# Nanobody substitutions against V-type ATP synthase subunit F from Candidatus Desantisbacteria

Target, V-type ATP synthase subunit F: MNKVAVIGVESSVLVFKFLNVDVFPVKDARGCVEVLRKIIGKYSIIFIDELFIDEASSLISESDRDIAMTIIPLPLQGRSSGNAVKRIKDFIRKAMGISVS

Starting nanobody, numbered sequentially along the chain: EVQLVESGGGLVQPGGSLRLSCTASGMPIFIIRMGWYRQAPGNQRELAATINRRGSTSYADSVKGRFTISRDKNTVYLQMNSLKPEDTAVYYCHLKAFGRSYRLGDYWGQGTQVTVSS

In silico complex, binder last:
Amino acid sequence: MNKVAVIGVESSVLVFKFLNVDVFPVKDARGCVEVLRKIIGKYSIIFIDELFIDEASSLISESDRDIAMTIIPLPLQGRSSGNAVKRIKDFIRKAMGISVS
Amino acid sequence: EVQLVESGGGLVQPGGSLRLSCTASGMPIFIIRMGWYRQAPGNQRELAATINRRGSTSYADSVKGRFTISRDKNTVYLQMNSLKPEDTAVYYCHLKAFGRSYRLGDYWGQGTQVTVSS
Repeated sequence: MNKVAVIGVESSVLVFKFLNVDVFPVKDARGCVEVLRKIIGKYSIIFIDELFIDEASSLISESDRDIAMTIIPLPLQGRSSGNAVKRIKDFIRKAMGISVS
Repeated sequence: EVQLVESGGGLVQPGGSLRLSCTASGMPIFIIRMGWYRQAPGNQRELAATINRRGSTSYADSVKGRFTISRDKNTVYLQMNSLKPEDTAVYYCHLKAFGRSYRLGDYWGQGTQVTVSS
């Protein structure tokens, strides 16, 4: 079964609970790295708030040698957040062939 | 696919200045970091300067105060002042970014020669 996770600040990721994805709320970049370390390799796709991607990049680089796992930075904060929701839905539809309205 | 095009190298006298530029094309999805590495003959390639998405910079001790890295969207610049013969090297543009396949990768330019000689 293909599994999808979203890591981001709680207020930005709560909406994704209505999609068939696992949501991991964090307070800051350190929390994001800690969660990523625990879940890396357990999901087919991990969406990460782009605010945290710089701090996570070393861990991502170590893990990014297999097409079985994909990590995608998204702008989950502010004005761009509506586009992020749409992009996640579209990606899930394309990659997994499943849609949840 | 991400491609890097470098320019600005050449021959200059000690104390002179050069400005390198590098433009990323092929529409990288998300750039984490851009930078410049250099490789002198007989040496390993070493970091000279880097700049991240937030504009934070880092420099090798050997170039601090003389080199300035800056970025405008997909173009990175290295202003090199007070050049010394020890700065003679091939300078490589470097990009850490997610490409079209959503894989985090390291991308390198072809290198541009900088020669500081009397």

Every structure and every outcome described here comes from computer modelling, and none of it has been measured in an experiment.

Step 1. What happens when the starting template takes Ile32 to Val in CDR1, with Phe98 to Leu and Arg103 to Lys in CDR3? Ile32 sits against the target's Ile53 and Asp54, Phe98 fills a space between Ile53, Ile60 and Pro73, and the Arg103 side chain hydrogen-bonds to the backbone of Asp64. Prediction: the trio is expected to hurt, so the starting template stays. The model gives no reliable placement for the new side chains. Leu98 is still greasy but has no aromatic ring, which may matter, though the three effects cannot be separated.

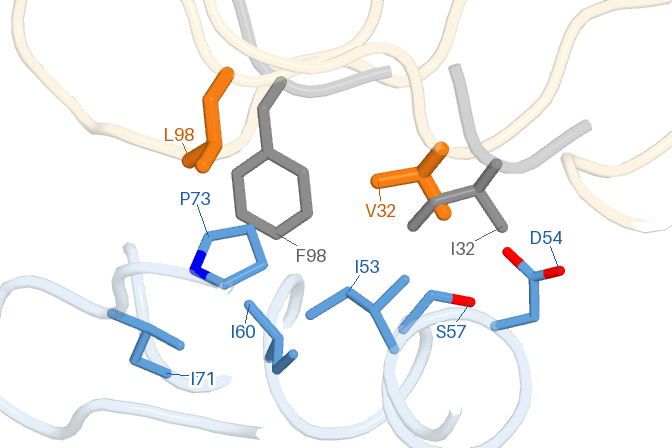
Ile32 to Val and Phe98 to Leu, with old side chains in gray, new ones in orange and target residues including Ile53, Asp54, Ile60 and Pro73 in blue. Each close-up shows one of several predicted models, with close polar atoms joined by dashes; a bond that most other predictions lack is treated as absent in the text.

Step 2. What if Phe30 to Tyr joins Ile32 to Val, both in CDR1? Phe30 rests on the target's Glu50, Ile53 and Pro73, while Ile32 touches Ile53 and Asp54. Prediction: this pair is predicted to strengthen binding and becomes the template. Tyr30 keeps its contact with Ile53 and Pro73 and adds a hydrogen bond to Glu50. Val32 holds the same two neighbors as before, while the binder's Leu104 loses its contact with Ser61. The polar hydroxyl of Tyr30 may contribute, but the pair is not tested apart.

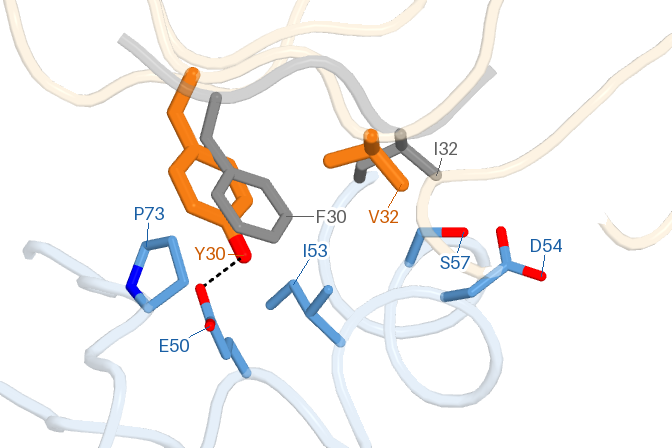
Phe30 to Tyr and Ile32 to Val beside the target's Glu50, Ile53, Asp54 and Pro73.

Step 3. How does the template respond to Asn52 to His in CDR2, plus Phe98 to Tyr and Arg103 to Phe in CDR3? Asn52 hydrogen-bonds to the target's Asp54, Phe98 lies on Ile53 and Pro73, and Arg103 reaches the backbone of Asp64. Prediction: the set is computed to be strongly unfavorable, and the template is unchanged. No trustworthy new contacts emerge. One likely factor is that Phe103 cannot make the hydrogen bond that the Arg side chain made.

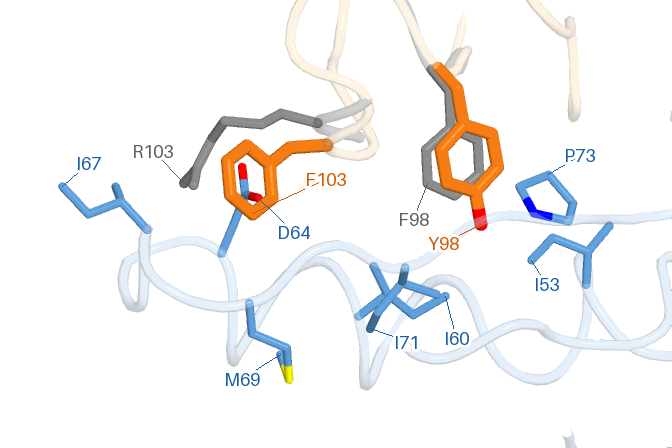
Phe98 to Tyr and Arg103 to Phe, laid onto the earlier design's pose, near the target's Ile53, Ile60, Asp64, Ile67 and Pro73.

Step 4. Can CDR1 take Tyr30 to Phe together with Arg33 to Glu? Tyr30 hydrogen-bonds to the target's Glu50 and rests on Ile53 and Pro73, and Arg33 forms a salt bridge with Asp54. Prediction: the double substitution underperforms the template in silico and is dropped. The new side chains have no dependable modelled position. Glu33 would put a negative charge where a positive one had faced Asp54, a probable cost, though the change at position 30 could also play a part.

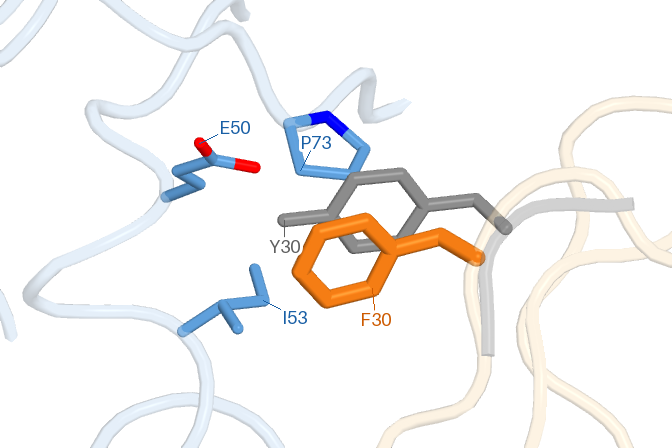
Tyr30 to Phe beside the target's Glu50, Ile53 and Pro73.

Step 5. Does a single substitution in CDR2, Ser56 to Thr, matter when Ser56 has no steady contact with the target? Prediction: it is predicted to be advantageous, and Thr56 enters the template. Thr56 makes no steady contact with the target either, so the modelled interface does not explain the gain. Because nothing else changes, the benefit does belong to this substitution.

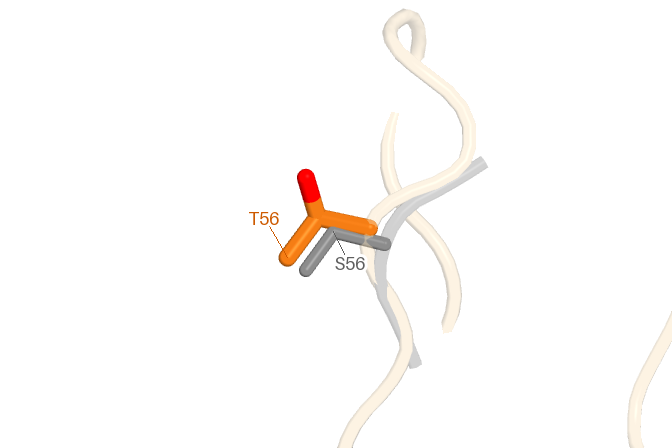
Ser56 to Thr, with no target residue close enough to be drawn.

Step 6. What follows from Pro28 to Ile in CDR1 with Lys96 to Leu and Gly99 to Asn in CDR3? Only Lys96 has a steady target contact, a hydrogen bond to Ser61. Prediction: the trio outperforms the template in silico and replaces it. Leu96 gives up that hydrogen bond for a marginal touch on Ser57 and Ser61, while Ile28 and Asn99 stay clear of the target. Elsewhere, the binder's Arg103 now also lies against Ile67. These contacts hardly account for the gain, and no single substitution can claim it.

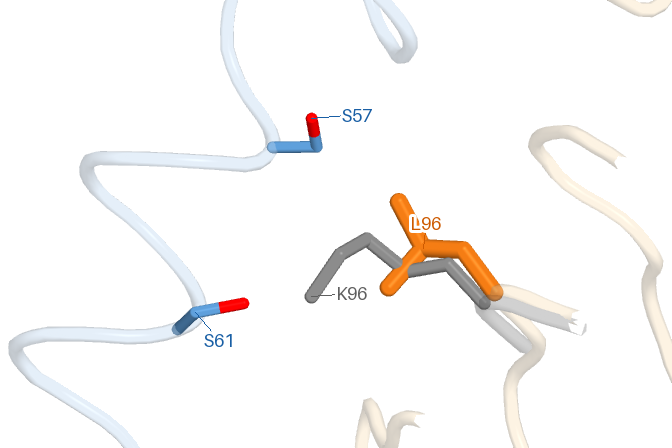
Lys96 to Leu near the target's Ser57 and Ser61.

Step 7. How do Tyr30 to Asp and Val32 to Leu in CDR1 combine with Tyr102 to Asp in CDR3? Tyr30 hydrogen-bonds to the target's Glu50 and touches Pro73, Val32 meets Ile53 and Asp54, and Tyr102 covers Thr70, Ile72 and Phe91. Prediction: this set is predicted to be severely damaging, and the template stands. The model cannot place the new side chains with confidence. Asp30 would bring negative charge toward Glu50, and Asp102 would bring it to a largely nonpolar patch, so charge is a plausible cause.

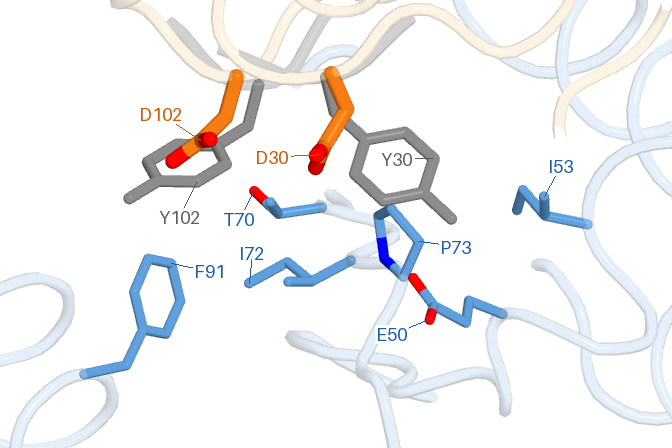
Tyr30 to Asp and Tyr102 to Asp, laid onto the earlier design's pose, near the target's Glu50, Ile53, Thr70, Ile72, Pro73 and Phe91.

Step 8. What do Phe98 to Tyr and Leu104 to Phe do within CDR3? Phe98 rests on the target's Ile53 and Pro73. Leu104 touches Ser57 and Ile60, and its backbone hydrogen-bonds to Asp64. Prediction: together they are predicted to weaken binding greatly, so neither is kept. No reliable arrangement replaces the old one. Both new side chains are larger than those they replace, and poor fit is a reasonable guess, with the blame undivided.

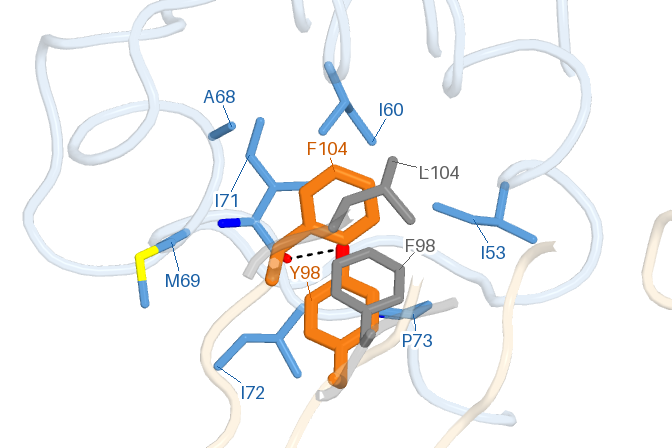
Phe98 to Tyr and Leu104 to Phe near the target's Ile53, Ile60, Ile72 and Pro73.

Step 9. Will CDR3 accept Leu96 to Ile, Arg103 to Phe and Leu104 to Ala at once? Leu96 only grazes the target's Ser57 and Ser61. Arg103 hydrogen-bonds to the backbone of Asp64 and lies along Ile67, and Leu104 contacts Ser57 and Ile60. Prediction: the trio is computed to be highly unfavorable, leaving the template as it was. The new contacts cannot be read with confidence. Phe103 lacks the positive charge of Arg, and Ala104 offers less surface than Leu; either could contribute.

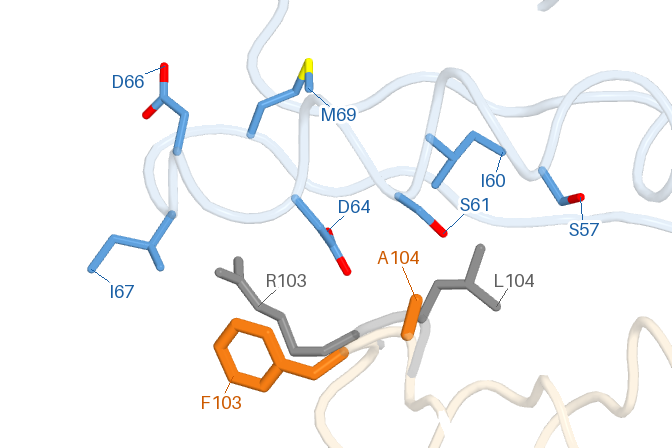
Arg103 to Phe and Leu104 to Ala, laid onto the earlier design's pose, near the target's Ser57, Ile60, Asp64 and Ile67.

Step 10. What changes with Ile29 to Ala in CDR1, Thr57 to Ile in CDR2 and Gly105 to Arg in CDR3, three positions without steady target contacts? Prediction: the set is expected to help, and all three substitutions are carried forward. Arg105 forms a salt bridge with the target's Asp64, and the binder's Arg103 now does so too. Ala29 and Ile57 remain away from the target. Opposite charges meeting at Asp64 offer a likely reason, although the other two substitutions may also count.

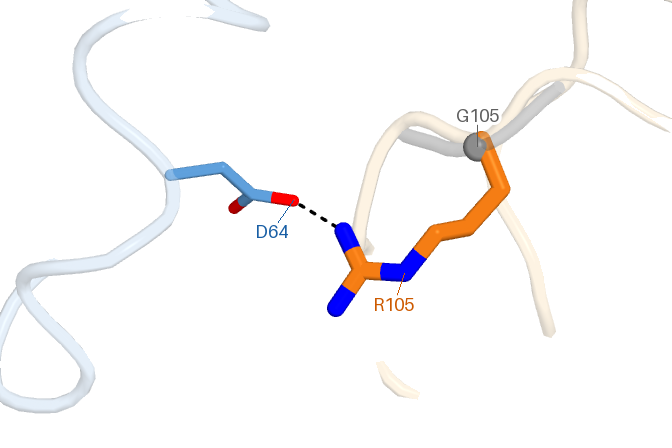
Gly105 to Arg beside the target's Asp64.

Step 11. Can the template take Tyr30 to Phe in CDR1 with Leu96 to Glu and Tyr102 to Leu in CDR3? Tyr30 hydrogen-bonds to the target's Glu50, Leu96 barely reaches Ser57, and Tyr102 spans Thr70, Ile72, Pro73 and Phe91. Prediction: the combination is predicted to be very damaging and is set aside. Its new contacts are not resolved reliably. Leu102 is nonpolar but lacks the aromatic ring, a possible weakness that this trio cannot isolate.

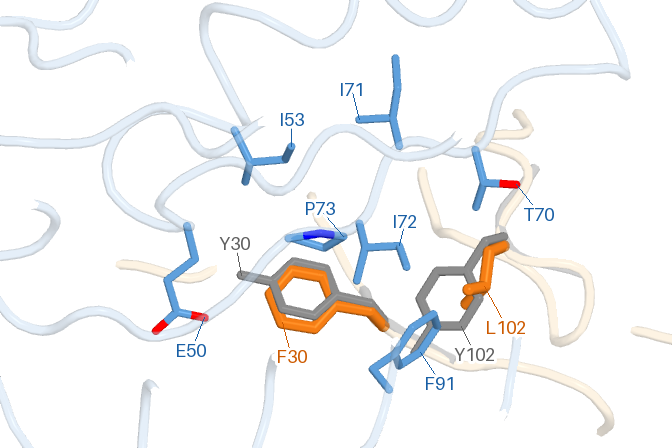
Tyr30 to Phe and Tyr102 to Leu, laid onto the earlier design's pose, near the target's Glu50, Ile53, Thr70, Ile72, Pro73 and Phe91.

Step 12. What does Arg54 to Asp in CDR2 do alone? The Arg54 side chain hydrogen-bonds to the backbone of the target's Leu51 and lies against that residue. Prediction: the substitution is predicted to weaken binding, so Arg54 remains in the template. Asp54 of the binder loses those contacts and sits near the target's own Asp54. Two negative charges close together probably repel, and here the loss does belong to one substitution.

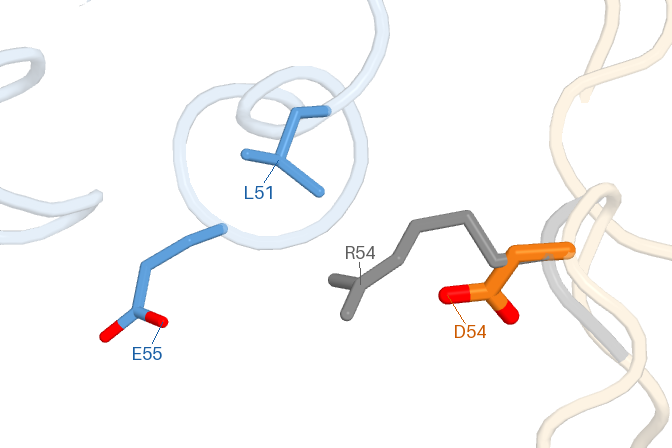
Arg54 to Asp near the target's Leu51 and Glu55.

Step 13. How does Tyr30 to Phe in CDR1 fare with Tyr102 to Ile in CDR3? Tyr30 hydrogen-bonds to the target's Glu50 and touches Ile53 and Pro73; Tyr102 covers Thr70, Ile72, Pro73 and Phe91. Prediction: the pair falls far below the template in silico and is rejected. Phe30 keeps the packing but not the hydrogen bond. Ile102 keeps Thr70 and Ile72 but loses Pro73 and Phe91, and the binder's Phe98 and Arg103 each lose a contact as well. The smaller, non-aromatic side chain at 102 is a likely contributor.

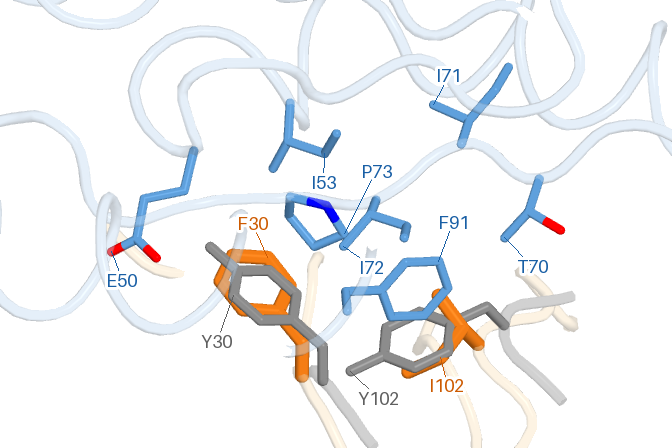
Tyr30 to Phe and Tyr102 to Ile near the target's Glu50, Ile53, Thr70, Ile72, Pro73 and Phe91.

Step 14. Is Leu104 to Val, a lone substitution in CDR3, a neutral trim? Leu104 touches the target's Ser57 and Ile60. Prediction: it is expected to hurt, and Leu104 stays. Val104 contacts Ile60 and Ser61, and its backbone hydrogen-bonds to Asp64. Yet the binder's Arg33 loses a hydrogen bond to Ser57, and Arg103 loses its salt bridge with Asp64. The smaller side chain may support the surrounding contacts less well.

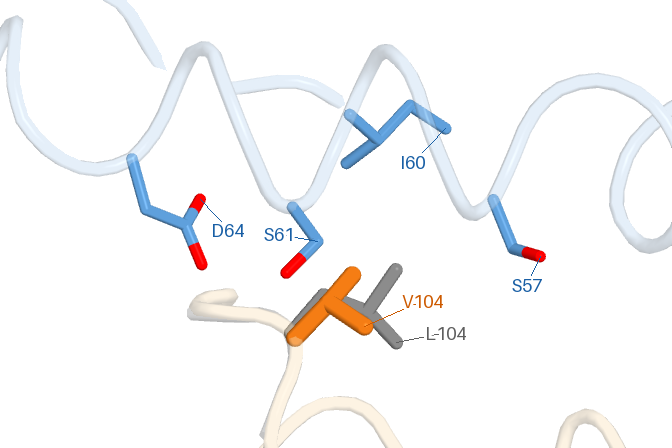
Leu104 to Val near the target's Ser57, Ile60, Ser61 and Asp64.

Step 15. What if CDR2 takes Asn52 to Tyr and Arg53 to Trp while CDR3 takes Tyr102 to Leu? Asn52 hydrogen-bonds to the target's Asp54, Arg53 forms a salt bridge with Glu50, and Tyr102 lies across Thr70, Ile72, Pro73 and Phe91. Prediction: the trio is computed to be strongly unfavorable, and the template holds. The model offers no dependable new contacts. Losing the aromatic ring at 102 is again a candidate cause, alongside two bulky changes in CDR2.

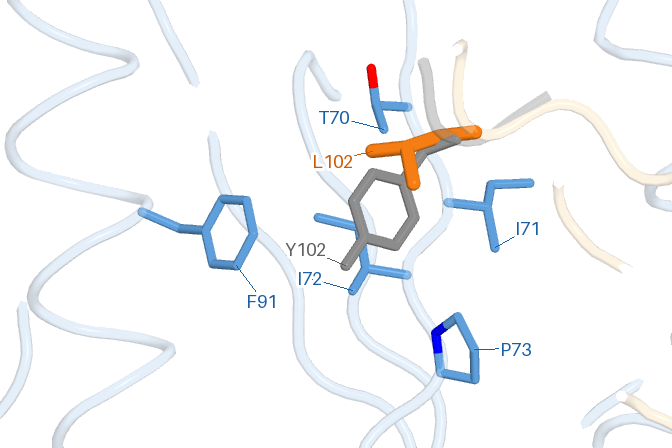
Tyr102 to Leu near the target's Thr70, Ile72, Pro73 and Phe91.

Step 16. How does the template handle Tyr30 to Ser in CDR1 with Phe98 to Arg and Leu104 to Ile in CDR3? Tyr30 engages the target's Glu50, Ile53 and Pro73, Phe98 sits among Ile53, Ile60 and Pro73, and Leu104 meets Ser57 and Ile60. Prediction: binding is predicted to weaken greatly, and none of the three is kept. The new side chains lack a reliable placement. Arg98 would set a charge among nonpolar residues, a probable penalty within a combined result.

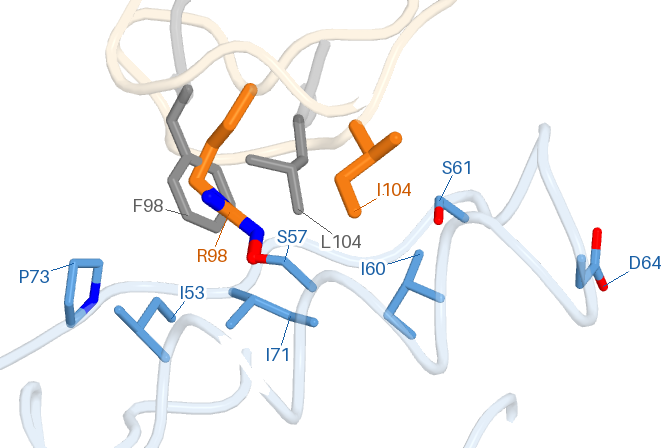
Phe98 to Arg and Leu104 to Ile near the target's Ile53, Ser57, Ile60 and Pro73.

Step 17. What comes of Tyr30 to Phe in CDR1, Arg53 to Ser in CDR2 and Tyr102 to Trp in CDR3? Tyr30 hydrogen-bonds to the target's Glu50, Arg53 forms a salt bridge with the same residue, and Tyr102 covers Thr70, Ile72, Pro73 and Phe91. Prediction: the trio is predicted to be advantageous and enters the template. Phe30 keeps its packing without the hydrogen bond, Ser53 only skims Glu50 and Ile53, and the binder's Arg33 loses its hydrogen bond to Ser57. Trp102 touches the same four residues as Tyr did. Its larger aromatic surface may help, but the contacts do not settle the matter.

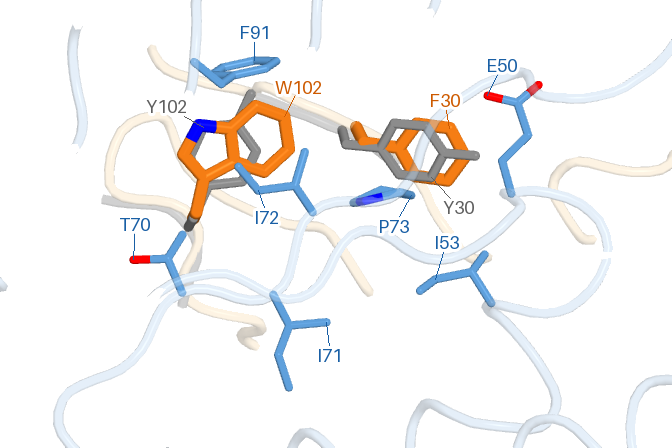
Tyr30 to Phe and Tyr102 to Trp near the target's Glu50, Ile53, Thr70, Ile72, Pro73 and Phe91.

The template after this step is the overall best, predicted to bind far more strongly than the starting nanobody: EVQLVESGGGLVQPGGSLRLSCTASGMIAFIVRMGWYRQAPGNQRELAATINSRGTISYADSVKGRFTISRDKNTVYLQMNSLKPEDTAVYYCHLLAFNRSWRLRDYWGQGTQVTVSS

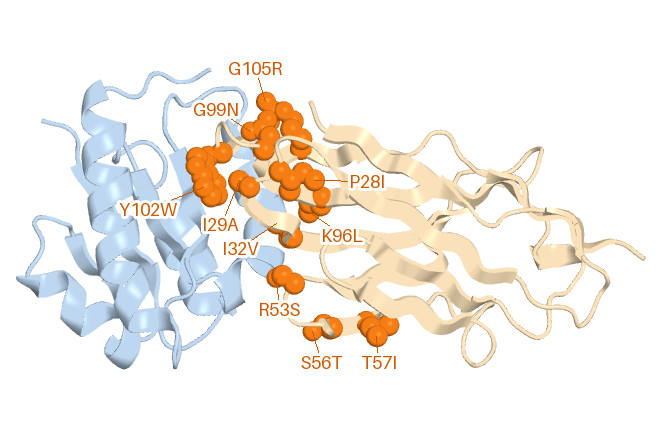
The whole final complex, with the target in pale blue, the binder in pale orange and the side chains that differ from the start as orange spheres.

What this target wants from a binder

The predictions favor aromatic side chains over the target's nonpolar surface. At 98, Phe meets Ile53, Ile60 and Pro73; Leu, Tyr and Arg appear there only in losing combinations. At 102, Tyr and Trp both serve, while Asp, Leu and Ile each belong to sets that fare far worse. Position 30 favors Phe or Tyr, with no clear choice between them, and Asp and Ser occur only in losing sets. Val32 adds a small nonpolar contact, and Leu104 is favored over Val in a direct test.

Around this core, the predictions favor positive charge facing the target's acidic residues. Arg33 pairs with Asp54, Arg54 with Glu55, and Arg103 and Arg105 with Asp64. Reversing the charge at 54 hurts on its own; at 33 it is seen only within a losing pair. Asn52 adds a hydrogen bond to Asp54. Arg53 looks dispensable, since Ser replaces it in the final design.

The advice, then, is to avoid negative charge near Glu50 and Asp54, and to be wary of charge or lost aromaticity in the nonpolar patch. Most of these lessons rest on combined substitutions, and Thr56 is a reminder that a predicted gain can arise without any visible contact.